The target is the ribonuclease VapC from Pseudomonadota.

Target sequence: MPASVLVDSGFLVALGVRRDPRHEAAVAWLAANHASLWIPAPVIVESCFFLSVAAKSYLLAWARQHPARVLEVPAEAYPEIALTLEKYADLDPDFTDAALIWAAHNTGCRRILTVDRAVFEIYRLKGNKRFDLLPWC

Starting minibinder sequence: MKTIKELRKELLEKYLEYIKRNEEDEDEENAFKPIFKFMQGLGLNFGKEATEESLKKIIKYFE

Computed backbone of the complex, before any changes:
């Protein structure tokens, strides 16, 4: 099975927007790596804010197919997400940051493709573990 | 004979050449389809990894 990696909205926007300055890096990463891209559903929602309707449609079609795997965030996860937001309140984290932390716990995957390396280097997972921030841009 | 890895690298090269050739196309919103097509080449056909045949078809699309 291909290795799993979490992705944030910055990576998805880089991938889906031809003129994004990180587009070539995102595409090159996918070409060089055989990985499943695990995407918490809130990341899809956040990515759509930056996309035209046409681009949204292509993202949604793509997200249903390998290598993408959308992870639903159930209401049962919300207490953990809320605690995460409170823990890191000084960083003013988005819901999606906390959803990615929850996803790391729920899946066991610590590998992440993100544009926000400084912030993700601060976050800590259960057991005082760290995200494994993959180089790509 | 090219390996799957070599074909993926070739796909990347052809995609980037295609994007550059069409850089000034004012219908950029309608050009999102090439990004989707590229992604289809890497790991598509309803959850199947790319085959030699599928990669060659997508590479030809960008030529």
């Amino acid at each position: 099975m291909p290795a799993s990696v979490l992705v944030d909205s910055g990576f998805l926007v880089a991938l889906g927007v031809r003129r994004d300055p990180r587009h070539e890096a995102a595409v090159a990463w996918l070409a060089a790596n055989h990985a499943s891209l695990w995407i918490p559903a809130p990341v899809i929602v956040e990515s759509c804010f930056f996309l035209s309707v046409a681009a949204k449609s292509y993202l949604l079609a793509w997200a249903r197919q390998h290598p993408a795997r959308v992870l639903e965030v159930p209401a049962e996860a919300y207490p953990e997400i809320a605690l995460t937001l409170e823990k890191y309140a000084d960083l003013d984290p988005d819901f999606t940051d906390a959803a990615l932390i929850w996803a790391a716990h729920n899946t066991g995957c610590r590998r992440i493709l993100t544009v926000d390396r400084a912030v993700f280097e601060i976050y800590r997972l259960k057991g005082n573990k760290r995200f494994d921030l993959l180089p790509w841009c | 004979m090219k390996t799957i890895k070599e074909l993926r690298k070739e796909l990347l090269e052809k995609y980037l050449e295609y994007i550059k050739r069409n850089e000034e196309d004012e219908d950029e919103e309608n050009a999102f389809k090439p990004i989707f097509k590229f992604m289809q080449g890497l790991g598509l056909n309803f959850g199947k990894e790319a085959t030699e045949e599928s990669l060659k078809k997508i590479i030809k699309y960008f030529e």

All structures and binding effects here are model predictions, and experiments might show something different.

## Variant 1: Leu12→Phe and Leu16→Met

In the binder's first helix, Leu12 rests on target Val27, Ala28 and Ala31, and Leu16 on target Glu24. With Leu12→Phe and Leu16→Met, the predicted association seems to hold. Both new side chains keep those partners, and the ring also reaches Glu24, suggesting some latitude in hydrophobic shape. The starting design remains the parent, on which the next variant is built.

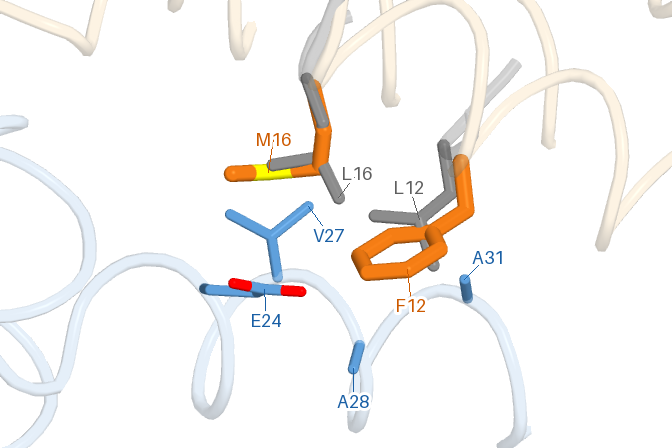
Leu12→Phe and Leu16→Met, with old side chains in gray, new ones in orange, and target Glu24, Val27, Ala28 and Ala31 in blue. These views use one predicted model apiece and draw its polar contacts as dashes; the description keeps to bonds found in a majority of the models.

## Variant 2: Leu42→Arg

Leu42, in the binder's second helix, lies against target Leu30 and Ala31. According to the prediction, Leu42→Arg makes the binder worse at holding the target. No reliable binding arrangement emerges, probably because a charged group suits this nonpolar patch poorly. Leucine stays.

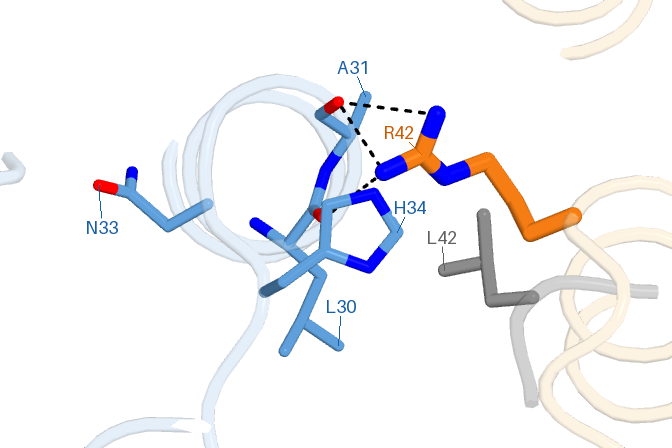
Leu42→Arg beside target Leu30, Ala31, Asn33 and His34.

## Variant 3: Glu29→His and Gly43→Ile

In the binder's loops, Glu29 grazes target Ser52 and Ala54, and Gly43 grazes target His66. Predicted binding after Glu29→His and Gly43→Ile is weaker. The complex is too uncertain for its contacts to be read. Isoleucine may restrict a turn that glycine permits, but either substitution could be responsible, and neither is kept.

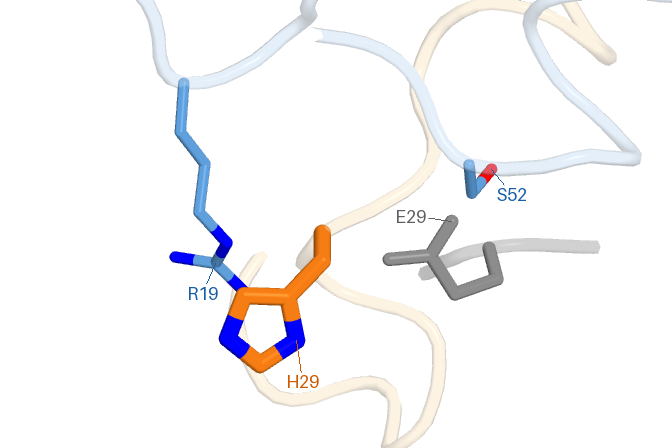
Glu29→His, overlaid on the parent's pose, with target Arg19 and Ser52.

## Variant 4: Phe46→Glu

Binder loop residue Phe46 has no consistent partner on the target. The computed verdict on Phe46→Glu is that binding is steady. Glutamate only brushes target His66, so the position appears peripheral. The parent is unchanged.

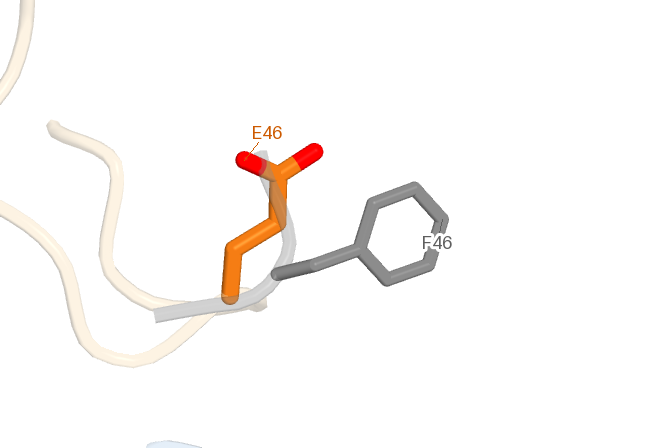
Phe46→Glu, with the parent overlaid on the new pose and no target residue near enough to draw.

## Variant 5: Leu44→Ile

Leu44, in the loop after the binder's second helix, touches target Pro67. Given Leu44→Ile, the binder is expected to bind more strongly. Isoleucine touches the same proline, so the contacts do not explain the gain, although branching nearer the backbone might steady the loop. This variant becomes the parent.

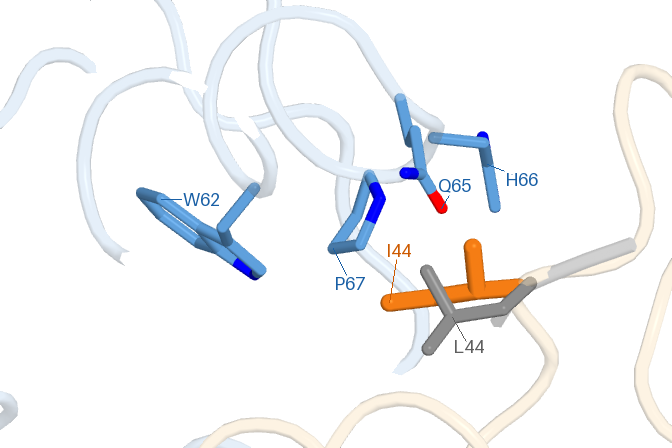
Leu44→Ile with target Trp62, Gln65, His66 and Pro67.

## Variant 6: Met39→Glu

Met39 extends from the binder's second helix to target Leu15, Leu30 and Trp62. In summary, Met39→Glu is a predicted setback. Glutamate stays against Trp62 and hydrogen-bonds to it, but loses both leucines. That bond and new contacts elsewhere probably fail to repay the cost of placing a charge among hydrophobic groups. Methionine stays.

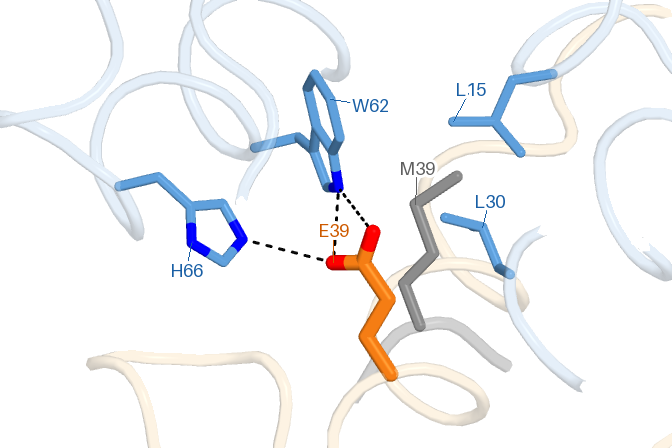
Met39→Glu with target Leu15, Leu30, Trp62 and His66.

## Variant 7: Arg8→Leu

Arg8, in the binder's first helix, hydrogen-bonds to target His34 and to the backbone of target Leu30 and Ala31. With Arg8→Leu, the modelled association seems to deteriorate sharply. The binder no longer settles in a dependable position. Arginine likely caps exposed carbonyls at the end of a target helix, which leucine's side chain cannot do. The substitution is dropped.

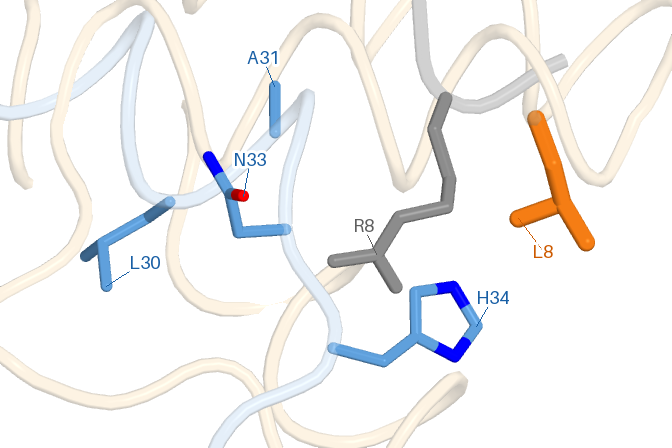
Arg8→Leu, overlaid on the parent's pose, with target Leu30, Ala31, Asn33 and His34.

## Variant 8: Arg8→Thr

The same arginine, bonded to target Leu30, Ala31 and His34, now becomes threonine. According to the prediction, Arg8→Thr makes the binder far worse at holding the target. Placement is again uncertain. Polarity alone appears insufficient, as threonine lacks arginine's reach, charge and multiple hydrogen-bond donors. Arginine stays.

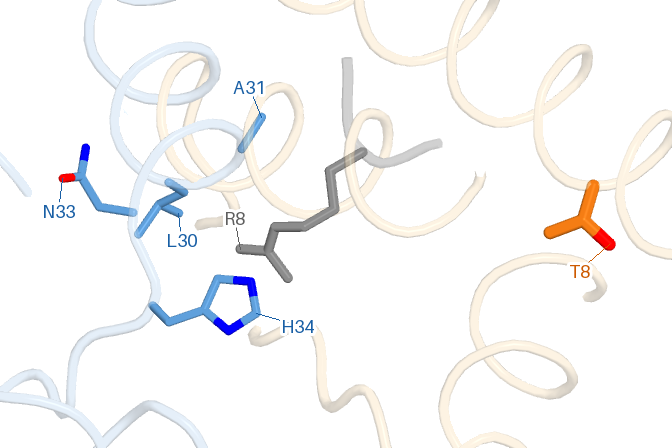
Arg8→Thr, overlaid on the parent's pose, with target Leu30, Ala31, Asn33 and His34.

## Variant 9: Glu29→Asp

Binder Glu29 makes only glancing contact with target Ala54. Computed binding after Glu29→Asp is stronger. Aspartate lies against target Arg19 in a salt bridge, and its backbone hydrogen-bonds to that of target Arg18. Binder Glu23 loses its bond to Arg19, while binder Phe32, Ile44 and Asn45 gain contacts. Since the charge is unchanged, the shorter side chain probably offers better geometry. This variant becomes the parent.

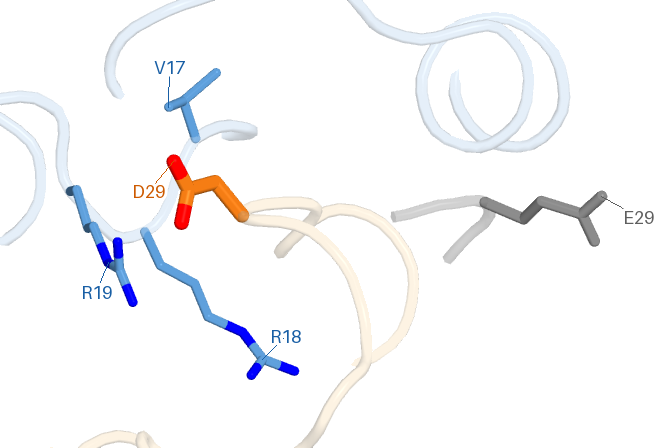
Glu29→Asp with target Val17, Arg18 and Arg19, the parent overlaid on the new pose.

## Variant 10: Ile35→Leu and Phe38→Arg

On the binder's second helix, Ile35 meets target Leu15 and His23, while Phe38 covers target Val27 and Ala31. The predicted verdict on Ile35→Leu with Phe38→Arg is that binding is greatly worsened. No trustworthy complex results. A charge on the nonpolar patch is a plausible cause, though the altered branching at position 35 may contribute. Both are discarded.

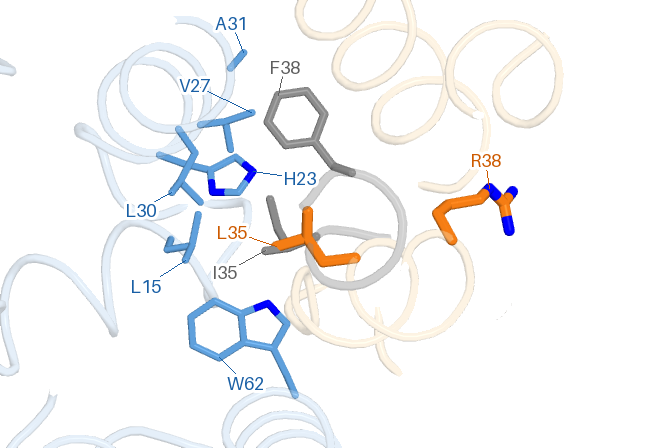
Ile35→Leu and Phe38→Arg with target Leu15, His23, Val27, Leu30, Ala31 and Trp62.

## Variant 11: Lys48→Thr

Binder loop residue Lys48 makes no lasting contact with the target. Given Lys48→Thr, the binder is expected to bind about as strongly. Threonine finds no partner either, and the loss of a hydrogen bond between binder Asn45 and target Ser36 appears to cost little. The parent stands.

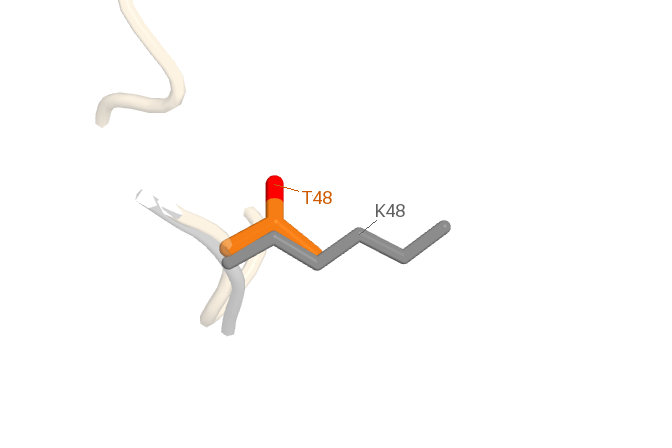
Lys48→Thr, with no target residue near enough to draw.

## Variant 12: Asn45→Asp and Phe46→Glu

Binder Asn45 hydrogen-bonds with target Ser36, Leu37 and His66 and touches target Arg69; binder Phe46 now leans on His66. In summary, Asn45→Asp with Phe46→Glu is a predicted improvement. Asp45 keeps its backbone bond to His66 and rests against that residue and target Trp62, while Glu46 has no regular partner. These sparser contacts do not explain the gain. Phe46→Glu alone is neutral in variant 4, which hints at Asp45, but the parent there is different. Both are carried forward.

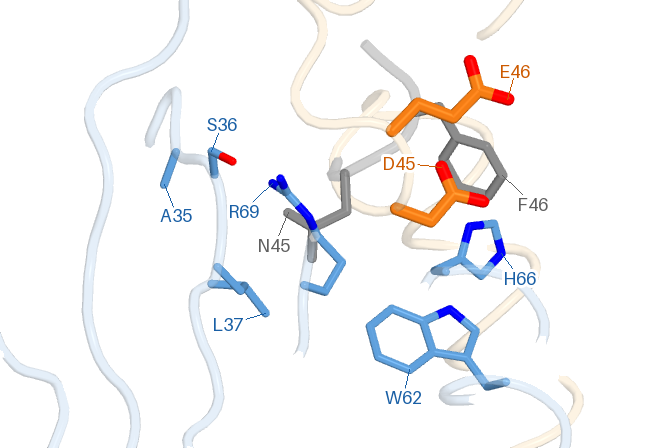
Asn45→Asp and Phe46→Glu with target Ser36, Leu37, Trp62, His66 and Arg69.

## Variant 13: Ile44→Trp and Glu49→Ser

Binder Ile44 now sits against target Leu30 and Leu37, and binder Glu49 against target Pro2. With Ile44→Trp and Glu49→Ser, the predicted association seems to deteriorate severely. Tryptophan spreads across a wider surface and hydrogen-bonds to the backbone of target Asn33, while serine only skims target His34. Binder Arg8 loses its bond to target Leu30, so the bulky ring may disturb that anchor, although the serine's effect cannot be separated. Neither is kept.

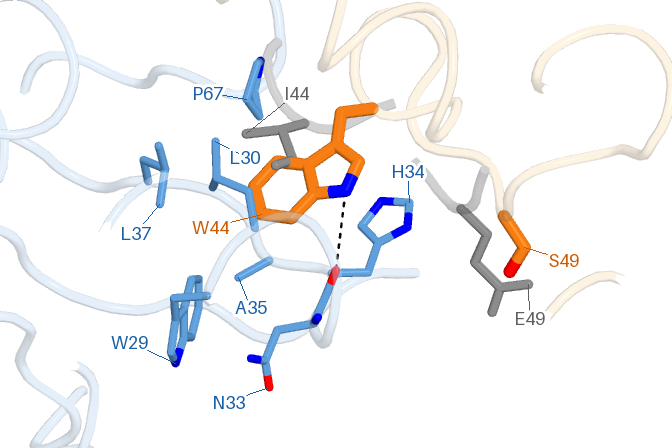
Ile44→Trp and Glu49→Ser with target Leu30, Asn33, His34, Ala35, Leu37 and Pro67.

## Variant 14: Phe32→Tyr

Phe32, in the binder's second helix, nestles among target Leu12, Gly16, Leu51, Ala55, Tyr58 and Leu59. According to the prediction, Phe32→Tyr makes the binder much worse at holding the target. Tyrosine leaves the leucines and hydrogen-bonds to target Ser52. The binder shifts, and its Asp29 parts from target Arg18 and Arg19. The hydrophobic pocket likely cannot accommodate the hydroxyl. Phenylalanine stays.

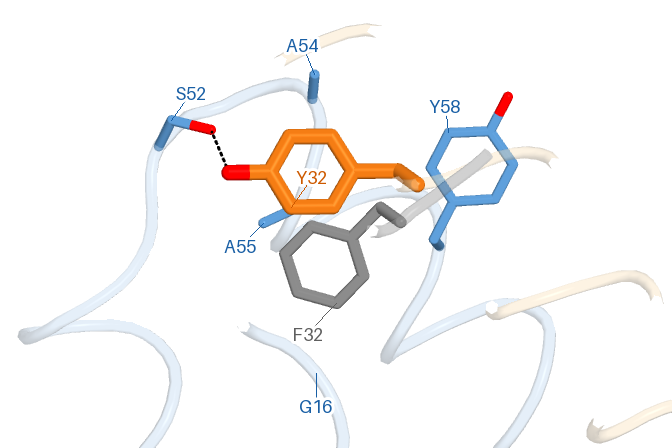
Phe32→Tyr with target Gly16, Ser52, Ala54, Ala55 and Tyr58, the parent overlaid on the new pose.

## Variant 15: Phe38→His

Binder Phe38 lies over target Val27 and Ala31. The computed verdict on Phe38→His is that binding is much worsened. The binder cannot be placed with confidence. As with arginine in variant 10, a polar group probably makes a poor cover for these nonpolar side chains, even when it is aromatic. The parent stands.

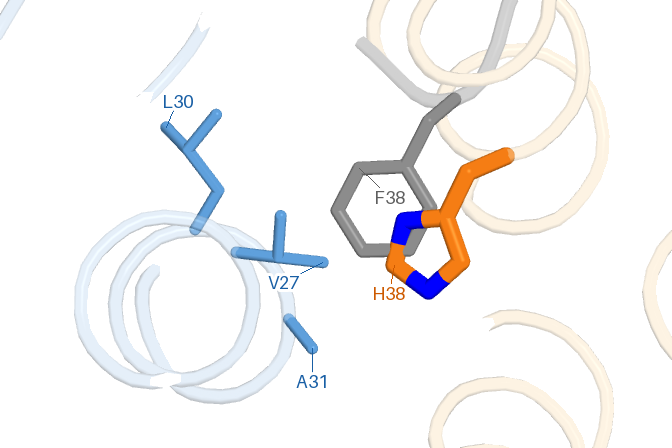
Phe38→His with target Val27, Leu30 and Ala31.

## Variant 16: Ile44→Leu and Asp45→Asn

Binder Ile44 contacts target Leu30 and Leu37, and binder Asp45 contacts target Trp62 and His66. Given Ile44→Leu and Asp45→Asn, which restore the starting residues, the binder is expected to bind far less strongly. Leucine moves to target Pro67, asparagine scarcely reaches target Gln65 and His66, and binder Arg8 loses its bonds to the backbone of target Leu30 and Asn33. The loop pair may therefore help seat the arginine, though their separate shares are unknown. Ile44 and Asp45 stay.

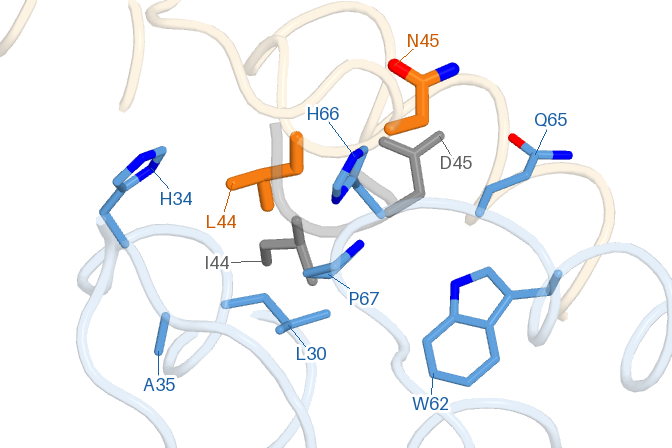
Ile44→Leu and Asp45→Asn with target Leu30, Trp62, Gln65, His66 and Pro67.

## Variant 17: Phe32→Tyr and Phe36→Met

Binder Phe32 occupies its leucine-lined pocket, and binder Phe36 lies against target Tyr58, Leu59 and Trp62. Predicted binding after Phe32→Tyr and Phe36→Met is weaker. Tyrosine retains only target Ala55 and Tyr58, methionine loses Leu59, and binder Asp29 again releases both target arginines. The likeness to variant 14 implicates the hydroxyl, but the contacts leave the milder loss unexplained. Neither is kept.

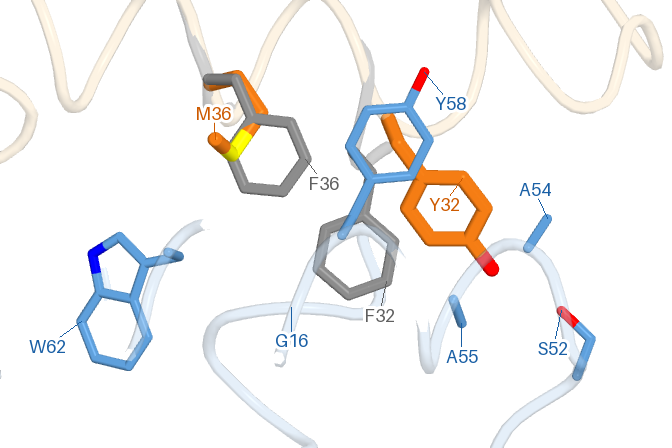
Phe32→Tyr and Phe36→Met with target Gly16, Ala55, Tyr58 and Trp62, the parent overlaid on the new pose.

## What the predictions favor

The best design is variant 12, which carries Glu29→Asp, Leu44→Ile, Asn45→Asp and Phe46→Glu. It is predicted to bind far better than the starting design, and its interface is modelled with confidence.

Final sequence: MKTIKELRKELLEKYLEYIKRNEEDEDEDNAFKPIFKFMQGLGIDEGKEATEESLKKIIKYFE

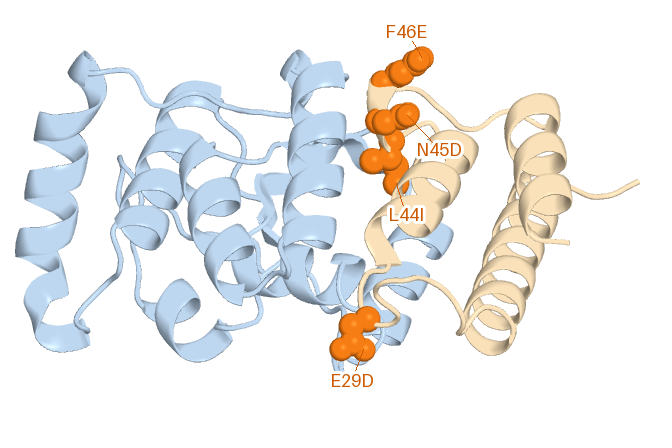
The final complex, with the target in pale blue, the binder in pale orange, and side chains that differ from the start as orange spheres.

The predictions favor a hydrophobic binder face with polar anchors at its edges. On that face, Phe32 fills the target's leucine-lined pocket, Phe36 and Met39 meet target Trp62, and Phe38 and Leu42 cover the target helix bearing Val27, Leu30 and Ala31. The binder's anchors are Arg8, a long hydrogen-bond donor reaching the end of that helix, and Asp29, a short acid paired with target Arg19. In the loop after the second helix, Ile44 and Asp45 are favored together, whereas binder positions 12, 16, 46 and 48 tolerate the replacements tried.

The predictions disfavor charged or polar groups at binder positions 38, 39 and 42, an added hydroxyl at 32, shorter uncharged residues at 8 and, less certainly, a bulky ring at 44. In these models, a new hydrogen bond is a poor trade when it costs hydrophobic packing or loosens an anchor.